Researcher: What surface of the target does this binder cover?

Modeller: Mostly a helical stretch, with neighbouring loop and strand residues, on a helix-turn-helix domain-containing protein from Gammaproteobacteria. The binder is an antibody Fv with a heavy chain, HC, and a light chain, LC. Every structure and binding outcome here is computed, not measured.

Researcher: The target sequence is: MKHINSLSTTVSHLPGPQRLIRICEMLDLLNCSRTTLYRWVISGEFPAPKKRAGRTMGWTVTQYQQWLDNCC

The starting binder is: VH: EVQLVQSGAEVKKPGESLKISCKGSGYNFTNSYIAWVRQMPGKGLEWMGMIAPRSSITRYSPSFQGQVTISADKSITTAYLQWSSLKASDTAMYYCARLDADDDAYKIYWGQGTLVTVSS VL: DIVMTQTPLSSPVTLGQPASISCRSSQSLSNEWVKNDLSWLQQRPGQPPRLLIYKGSNRASGVPDRFSGSGAGTDFTLKISRVEAEDVGVYYCMQLLSLPWTFGGGTKVEIK

Computed backbone of the complex, before any changes:
């Protein structure tokens, strides 16, 4: 199965702070509905996003890559 | 057509083990949540827990955590509910229910039910 | 756990007359992800439950248009515009927002 994220684990020296993958971007990456992603998060099948003051901020690239490495 | 076919009625004694099944067809088994729901005689519905066959992750209601085991076998598109030691209070109808994990994550399809009778 | 409270417990109805069932949740069934994640189920005597309404107001496939769902947040209503003999049974609301998923206590609809 091809990796969805073309950034390989060999790119271990990413400079600067990691941006967060926002919900809309994650839905595109996963090709799923908002309800589906929510169910994956509450079921434990997908990592919980980072939150600030009770608001969902998104996921780190590391969170997404770790999930990709485990699902294949 | 989506179908969930459960194993037949069971009559057991307290202390015996039991494993009941829910075989699905007409849908992608791995794109599902398979839930087990208890209905005690004359009572309402209680969610016991579920499995996501894609990941084998299980989630249990706190009331049923440690009381039952939920599992699945993807190769035969079947989910299971299992007791190691039945009690008379386990006498109930048990339903499996399928929720689509992708496009229609709110549609619920139900099995016909498995009546379990545990008599002392 | 989200507590679901249904009223009435029993709804005897004359054939052809309307019925209305209320479901109240202990917290909103909407969050930043999903809106009104409440379903209505019908259980006819001796049968498994059947999905009628999902996400508060959406009629499932094959469900007659005399069934309608309304409400938002914590207060939801199932209406049957004209009760028919085959509508006899117990109706449950069910929330799908958080685990454990929970049901209302049920409302028995019967013909008087």
């Amino acid at each position: 199965m091809k990796h969805i994220n073309s950034l390989s684990t060999t790119v271990s020296h990413l400079p600067g702070p990691q941006r967060l993958i926002r919900i809309c971007e994650m839905l595109d990456l996963l090709n799923c509905s908002r309800t589906t992603l929510y169910r994956w998060v509450i079921s434990g099948e997908f990592p919980a996003p980072k939150k600030r003051a009770g608001r969902t901020m998104g996921w780190t690239v590391t969170q997404y890559q770790q999930w990709l490495d485990n699902c294949c | 057509e989506v179908q969930l076919v459960q194993s037949g009625a069971e009559v057991k004694k307290p202390g015996e083990s039991l494993k009941i099944s829910c075989k699905g067809s007409g849908y992608n088994f791995t794109n599902s949540y398979i839930a087990w729901v208890r209905q005690m005689p004359g009572k309402g519905l209680e969610w016991m827990g579920m499995i996501a066959p894609r990941s084998s992750i299980t989630r249990y209601s706190p009331s049923f955590q440690g009381q039952v085991t939920i599992s699945a076998d993807k190769s035969i598109t079947t989910a299971y509910l299992q007791w190691s030691s039945l009690k008379a209070s386990d006498t109930a109808m048990y339903y499996c229910a399928r929720l689509d994990a992708d496009d229609d994550a709110y549609k619920i399809y139900w099995g016909q039910g498995t009546l379990v009778t545990v008599s002392s | 756990d989200i507590v679901m409270t249904q009223t009435p417990l029993s709804s005897p109805v004359t054939l052809g007359q309307p019925a209305s069932i209320s479901c109240r949740s202990s917290q909103s069934l909407s969050n930043e992800w999903v809106k009104n994640d409440l379903s209505w189920l019908q259980q006819r005597p001796g049968q498994p439950p059947r999905l009628l309404i999902y996400k508060g107001s959406n009629r499932a496939s094959g469900v007659p248009d005399r069934f309608s769902g309304s409400g938002a947040g914590t207060d939801f209503t199932l209406k049957i515009s004209r009760v028919e003999a085959e509508d006899v049974g117990v109706y449950y609301c069910m929330q799908l927002l958080s685990l454990p998923w929970t049901f209302g206590g049920g409302t028995k609809v019967e013909i008087k």

Numbering runs sequentially along each chain, and residues without HC or LC belong to the target. Is the LC Glu32 to Asp mutant a better binder than the start?

Modeller: No, they are predicted to be on par. In the first LC binding loop, either acid hydrogen bonds to the side chain and backbone of target Thr56, while its own backbone bonds to Arg34. The shorter side chain appears to reach well enough. The start remains the working design.

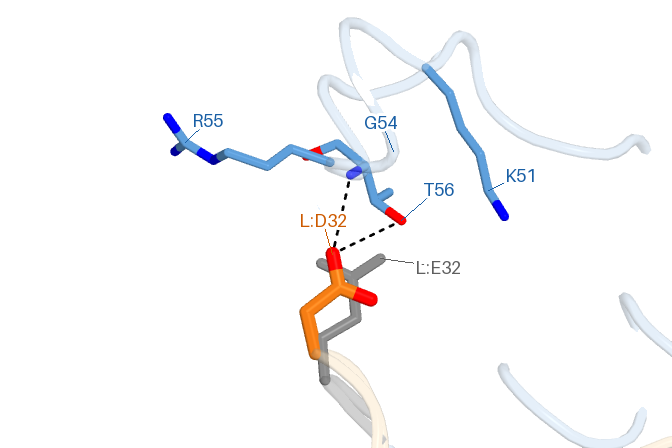
LC Glu32 to Asp, with the old side chain gray, the new one orange, and target Lys51, Gly54, Arg55 and Thr56 blue. These views use one predicted model apiece and draw its polar contacts as dashes; the text counts only contacts that most of the models share.

Researcher: Does LC Trp33 to Phe make the binder less effective?

Modeller: No, it is predicted to be more effective. Both rings sit against target Ile23, Leu37, Tyr38 and Trp59, and the backbone bond to Arg34 stays. The unchanged partners don't explain the gain, though a smaller ring may fit this hydrophobic patch more comfortably. This mutant becomes the working design.

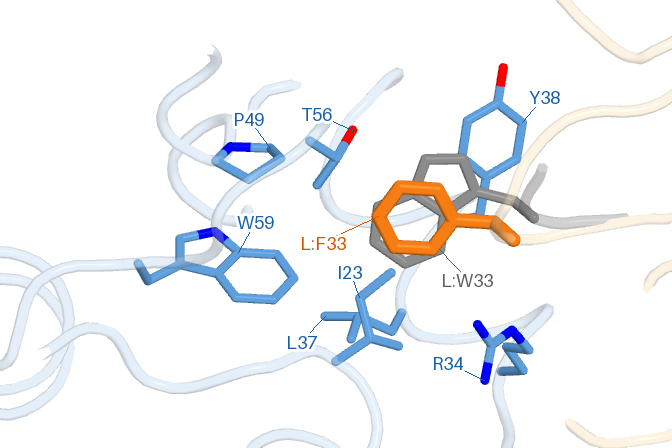
LC Trp33 to Phe among target Ile23, Leu37, Tyr38 and Trp59.

Researcher: Would one anticipate weaker binding from HC Tyr106 to Val together with LC Glu32 to Asp?

Modeller: No, better binding is anticipated. In the third HC loop, the tyrosine lies against target Thr35 and hydrogen bonds to it, whereas valine only grazes Thr35 and Arg39. Here LC Asp32 adds a bond to the Thr56 backbone, and LC Phe33 gains contact with Thr56. Removing a bulky ring may let the loops settle, but neither replacement is tested alone in this background. Both are carried forward.

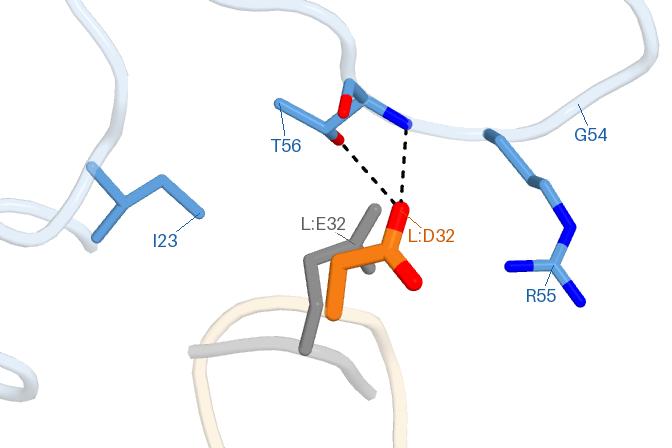
LC Glu32 to Asp beside target Ile23, Gly54, Arg55 and Thr56.

Researcher: How does binding shift, if at all, with LC Asp32 to Leu?

Modeller: Predicted binding shifts downward. Leucine touches target Ile23 and Thr56 but cannot make aspartate's two hydrogen bonds to Thr56, and LC Phe33 loses its contact there too. Hydrophobic contact seems a poor substitute for those bonds. The working design keeps aspartate.

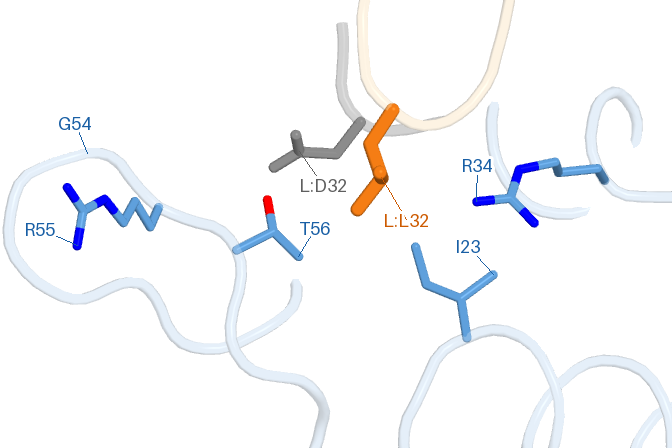
LC Asp32 to Leu near target Ile23, Arg34 and Thr56.

Researcher: Is a mutant with HC Met50 to Ser and HC Ser55 to Lys a better binder?

Modeller: No, it is modelled as a poorer one. Both positions lie in the second HC loop. Serine at 50 gives up methionine's contact with target Ser43. Lysine at 55 loses the hydrogen bond to Glu45 and, despite its complementary charge, only skims Glu45 and Trp67. HC Arg54 also parts from target Trp40, and LC Leu99 from Ile42. Either replacement could be responsible, and neither is kept.

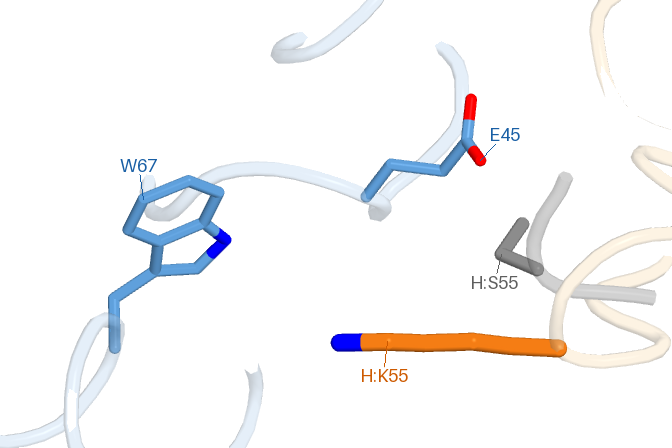
HC Ser55 to Lys with target Glu45 and Trp67.

Researcher: Does combining HC Val106 to Ile with LC Asp32 to Asn make the binder less effective?

Modeller: Yes, less effective in the prediction. Isoleucine rests against target Arg39, but asparagine drops the hydrogen bond to the Thr56 side chain while keeping the one to its backbone. Elsewhere, HC Arg54 loses its contact with Trp40 and its salt bridge with Glu45. These losses may outweigh the added packing, though the two replacements cannot be separated. The working design is unchanged.

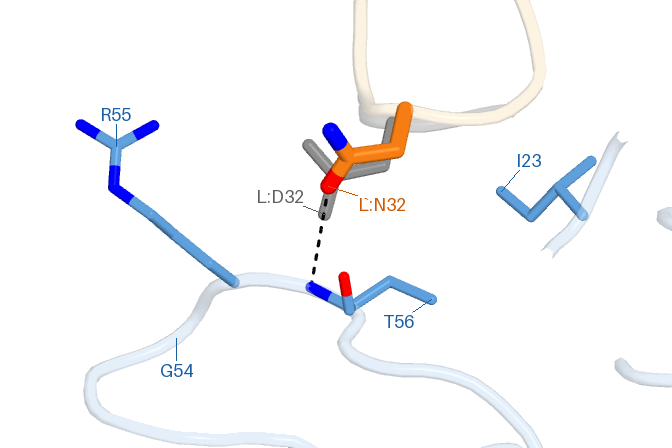
LC Asp32 to Asn beside target Ile23, Gly54, Arg55 and Thr56.

Researcher: Would one expect LC Leu96 to Asp to bind less well?

Modeller: No, comparable binding is expected. This position in the third LC loop loses its backbone bond to target Arg39 and just brushes Ile42. The salt bridge from LC Asp37 to Arg39 goes, as does LC Leu99's contact with Ile42. The HC Asp100 backbone picks up a bond to Arg39, which may compensate. Leucine stays.

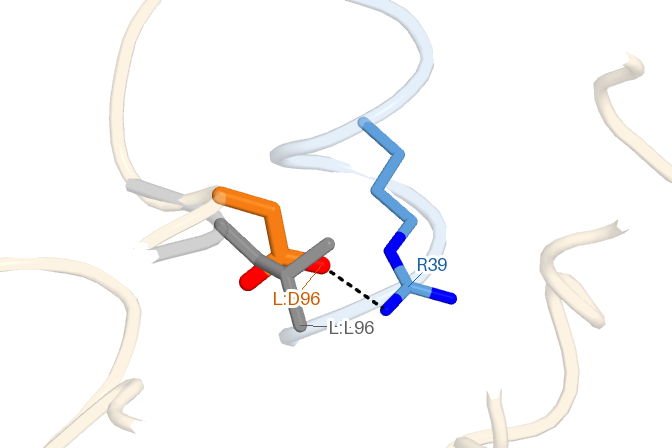
LC Leu96 to Asp with target Arg39.

Researcher: Does binding shift with LC Leu97 to Ile?

Modeller: No shift is predicted. Isoleucine no longer lies against target Tyr38, but the backbone hydrogen bond to that residue survives, suggesting that the side-chain contact adds little. The replacement is not carried forward.

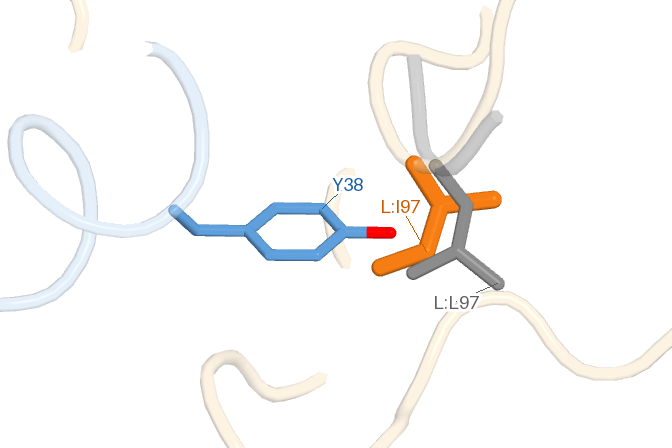
LC Leu97 to Ile with target Tyr38.

Researcher: Is the LC Leu99 to Phe mutant better than the working design?

Modeller: No, their computed binding is on par. Either side chain covers target Ile42, so this spot seems to accept an aliphatic or an aromatic group. HC Arg54 loses contact with Trp40, with no evident net cost. The working design keeps leucine.

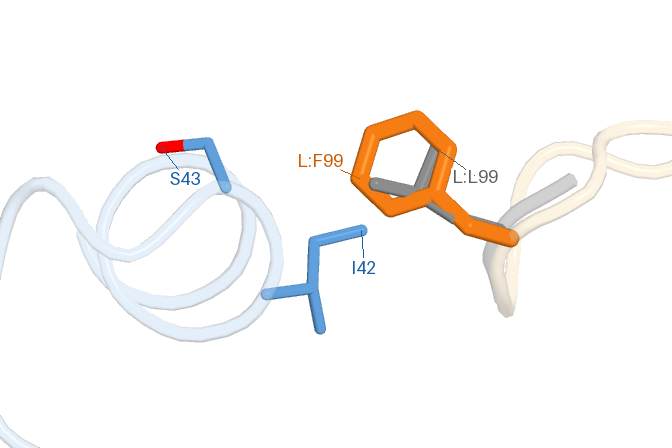
LC Leu99 to Phe near target Ile42 and Ser43.

Researcher: Does LC Ser98 to Val make the binder less effective?

Modeller: No, it is modelled as equally effective. Serine hardly reaches target Tyr38 and valine makes no lasting contact, so there seems little to gain or lose. Serine stays.

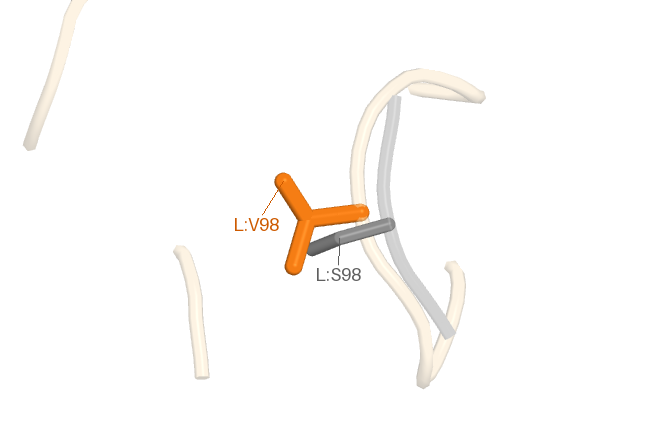
LC Ser98 to Val, with no target residue close enough to be drawn.

Researcher: Would one anticipate weaker binding with HC Ala101 to Leu?

Modeller: No, stronger binding is anticipated. This residue in the third HC loop keeps its backbone bond to target Thr36, and leucine now also lies against Arg39. Arginine has a hydrocarbon stem beneath its charged tip, and the extra packing available to a longer side chain plausibly explains the gain. Leucine enters the working design.

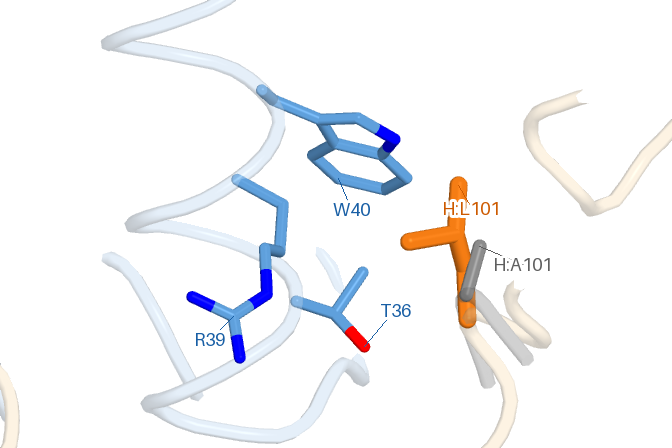
HC Ala101 to Leu near target Thr36, Arg39 and Trp40.

Researcher: How does LC Leu97 to Phe shift binding, if at all?

Modeller: Predicted binding doesn't shift. Phenylalanine keeps both the backbone bond to target Tyr38 and the contact against it. As with isoleucine, the exact hydrophobic shape seems to matter little. Leucine is retained.

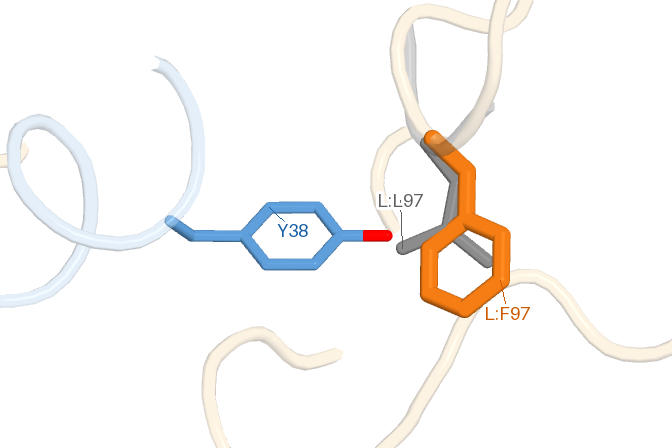
LC Leu97 to Phe with target Tyr38.

Researcher: Does LC Asp32 to Glu together with LC Leu97 to Phe give a better binder?

Modeller: No, the prediction puts it level with the working design. Both positions keep their contacts, although LC Asn31 loses a hydrogen bond to target Tyr38 and LC Phe33 no longer touches Thr56. The two acids again look interchangeable, which hints that the earlier paired gain owes more to HC Val106. Neither replacement is kept.

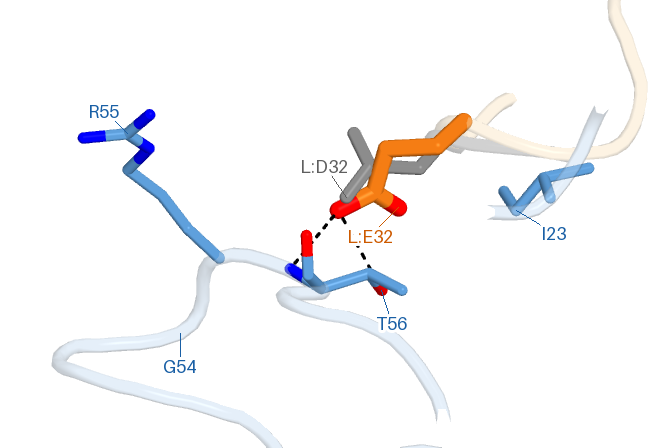
LC Asp32 to Glu beside target Ile23, Gly54, Arg55 and Thr56.

Researcher: Does HC Asp103 to Ser make the binder less effective?

Modeller: No, it is predicted to be equally effective. This position in the third HC loop bonds to target Ser33 through its backbone, which serine does too, so the charge appears dispensable. The working design keeps aspartate.

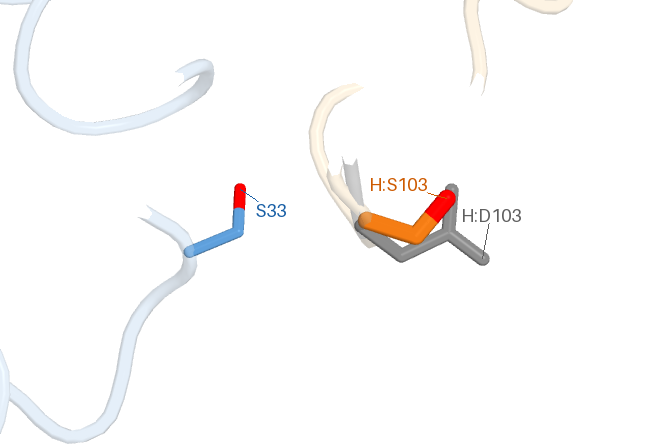
HC Asp103 to Ser with target Ser33.

Researcher: Would one expect HC Tyr33 to Met plus HC Ile57 to Leu to bind less well?

Modeller: Yes, weaker binding is expected. From the first HC loop, tyrosine lies across target Arg39 and Ser43 and hydrogen bonds to Ser43, Glu45 and the Arg39 backbone. Methionine retains only the packing against Ser43. In the second loop, leucine meets Gly44 instead of Glu45. HC Ser55 also loses packing with Glu45, and LC Leu99 with Ile42.

New contacts form from HC Asp104 to target Ser33, LC Lys55 to target Thr35 and LC Trp101 to target Ile42, but apparently don't compensate. The missing hydrogen bonds are a plausible cause, though neither replacement is isolated. Both are left out.

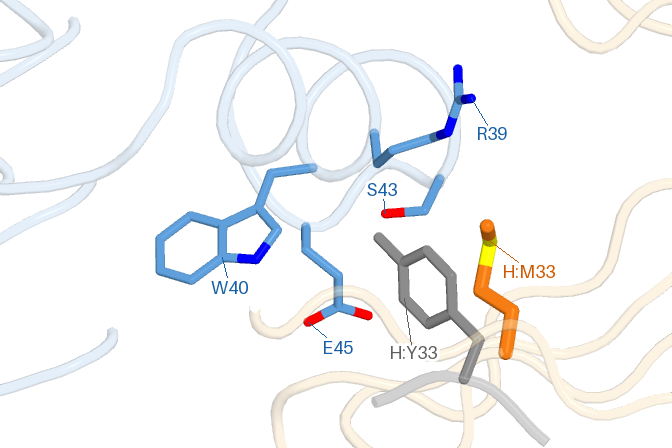
HC Tyr33 to Met among target Arg39, Trp40, Ser43 and Glu45.

Researcher: Which design ranks highest overall?

Modeller: The one carrying LC Glu32 to Asp, LC Trp33 to Phe, HC Ala101 to Leu and HC Tyr106 to Val. It is predicted to bind far better than the start, and its interface is modelled with confidence.

Its sequence is: VH: EVQLVQSGAEVKKPGESLKISCKGSGYNFTNSYIAWVRQMPGKGLEWMGMIAPRSSITRYSPSFQGQVTISADKSITTAYLQWSSLKASDTAMYYCARLDLDDDAVKIYWGQGTLVTVSS VL: DIVMTQTPLSSPVTLGQPASISCRSSQSLSNDFVKNDLSWLQQRPGQPPRLLIYKGSNRASGVPDRFSGSGAGTDFTLKISRVEAEDVGVYYCMQLLSLPWTFGGGTKVEIK

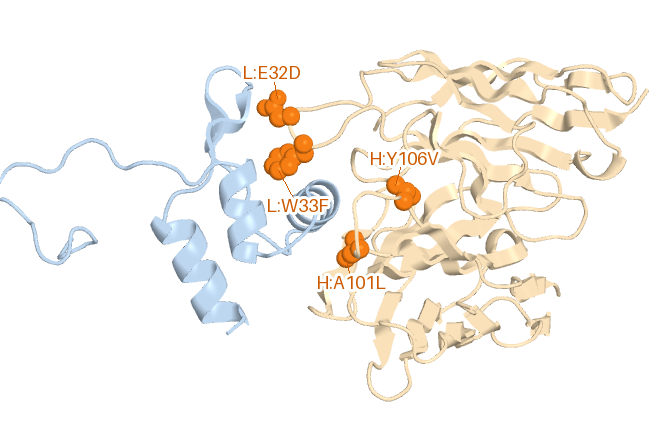
The whole final complex, with the target pale blue, the binder pale orange and the side chains that differ from the start as orange spheres.

Researcher: What does this target want from a binder?

Modeller: The predictions favor phenylalanine over tryptophan at LC position 33, against the hydrophobic patch of target Ile23, Leu37, Tyr38, Pro49 and Trp59. Next door, at LC position 32, they favor either acid, hydrogen bonding to Thr56. Target Arg39 is met by both hydrophobic bulk, from HC Leu101, and a salt bridge, from LC Asp37. Valine is favored at HC position 106, though only paired replacements support that.

Around target Ser43 and Glu45, the favored designs keep the ring and hydroxyl of HC Tyr33, the small polar HC Ser55 and the hydrophobic HC Ile57. The predictions argue against the paired replacements that disturb this network, and against leucine at LC position 32, with asparagine there also suspect. They tolerate the replacements tried at LC positions 96 to 99 and HC position 103, where contacts are slight, run largely through the backbone, or can be made by another hydrophobic side chain.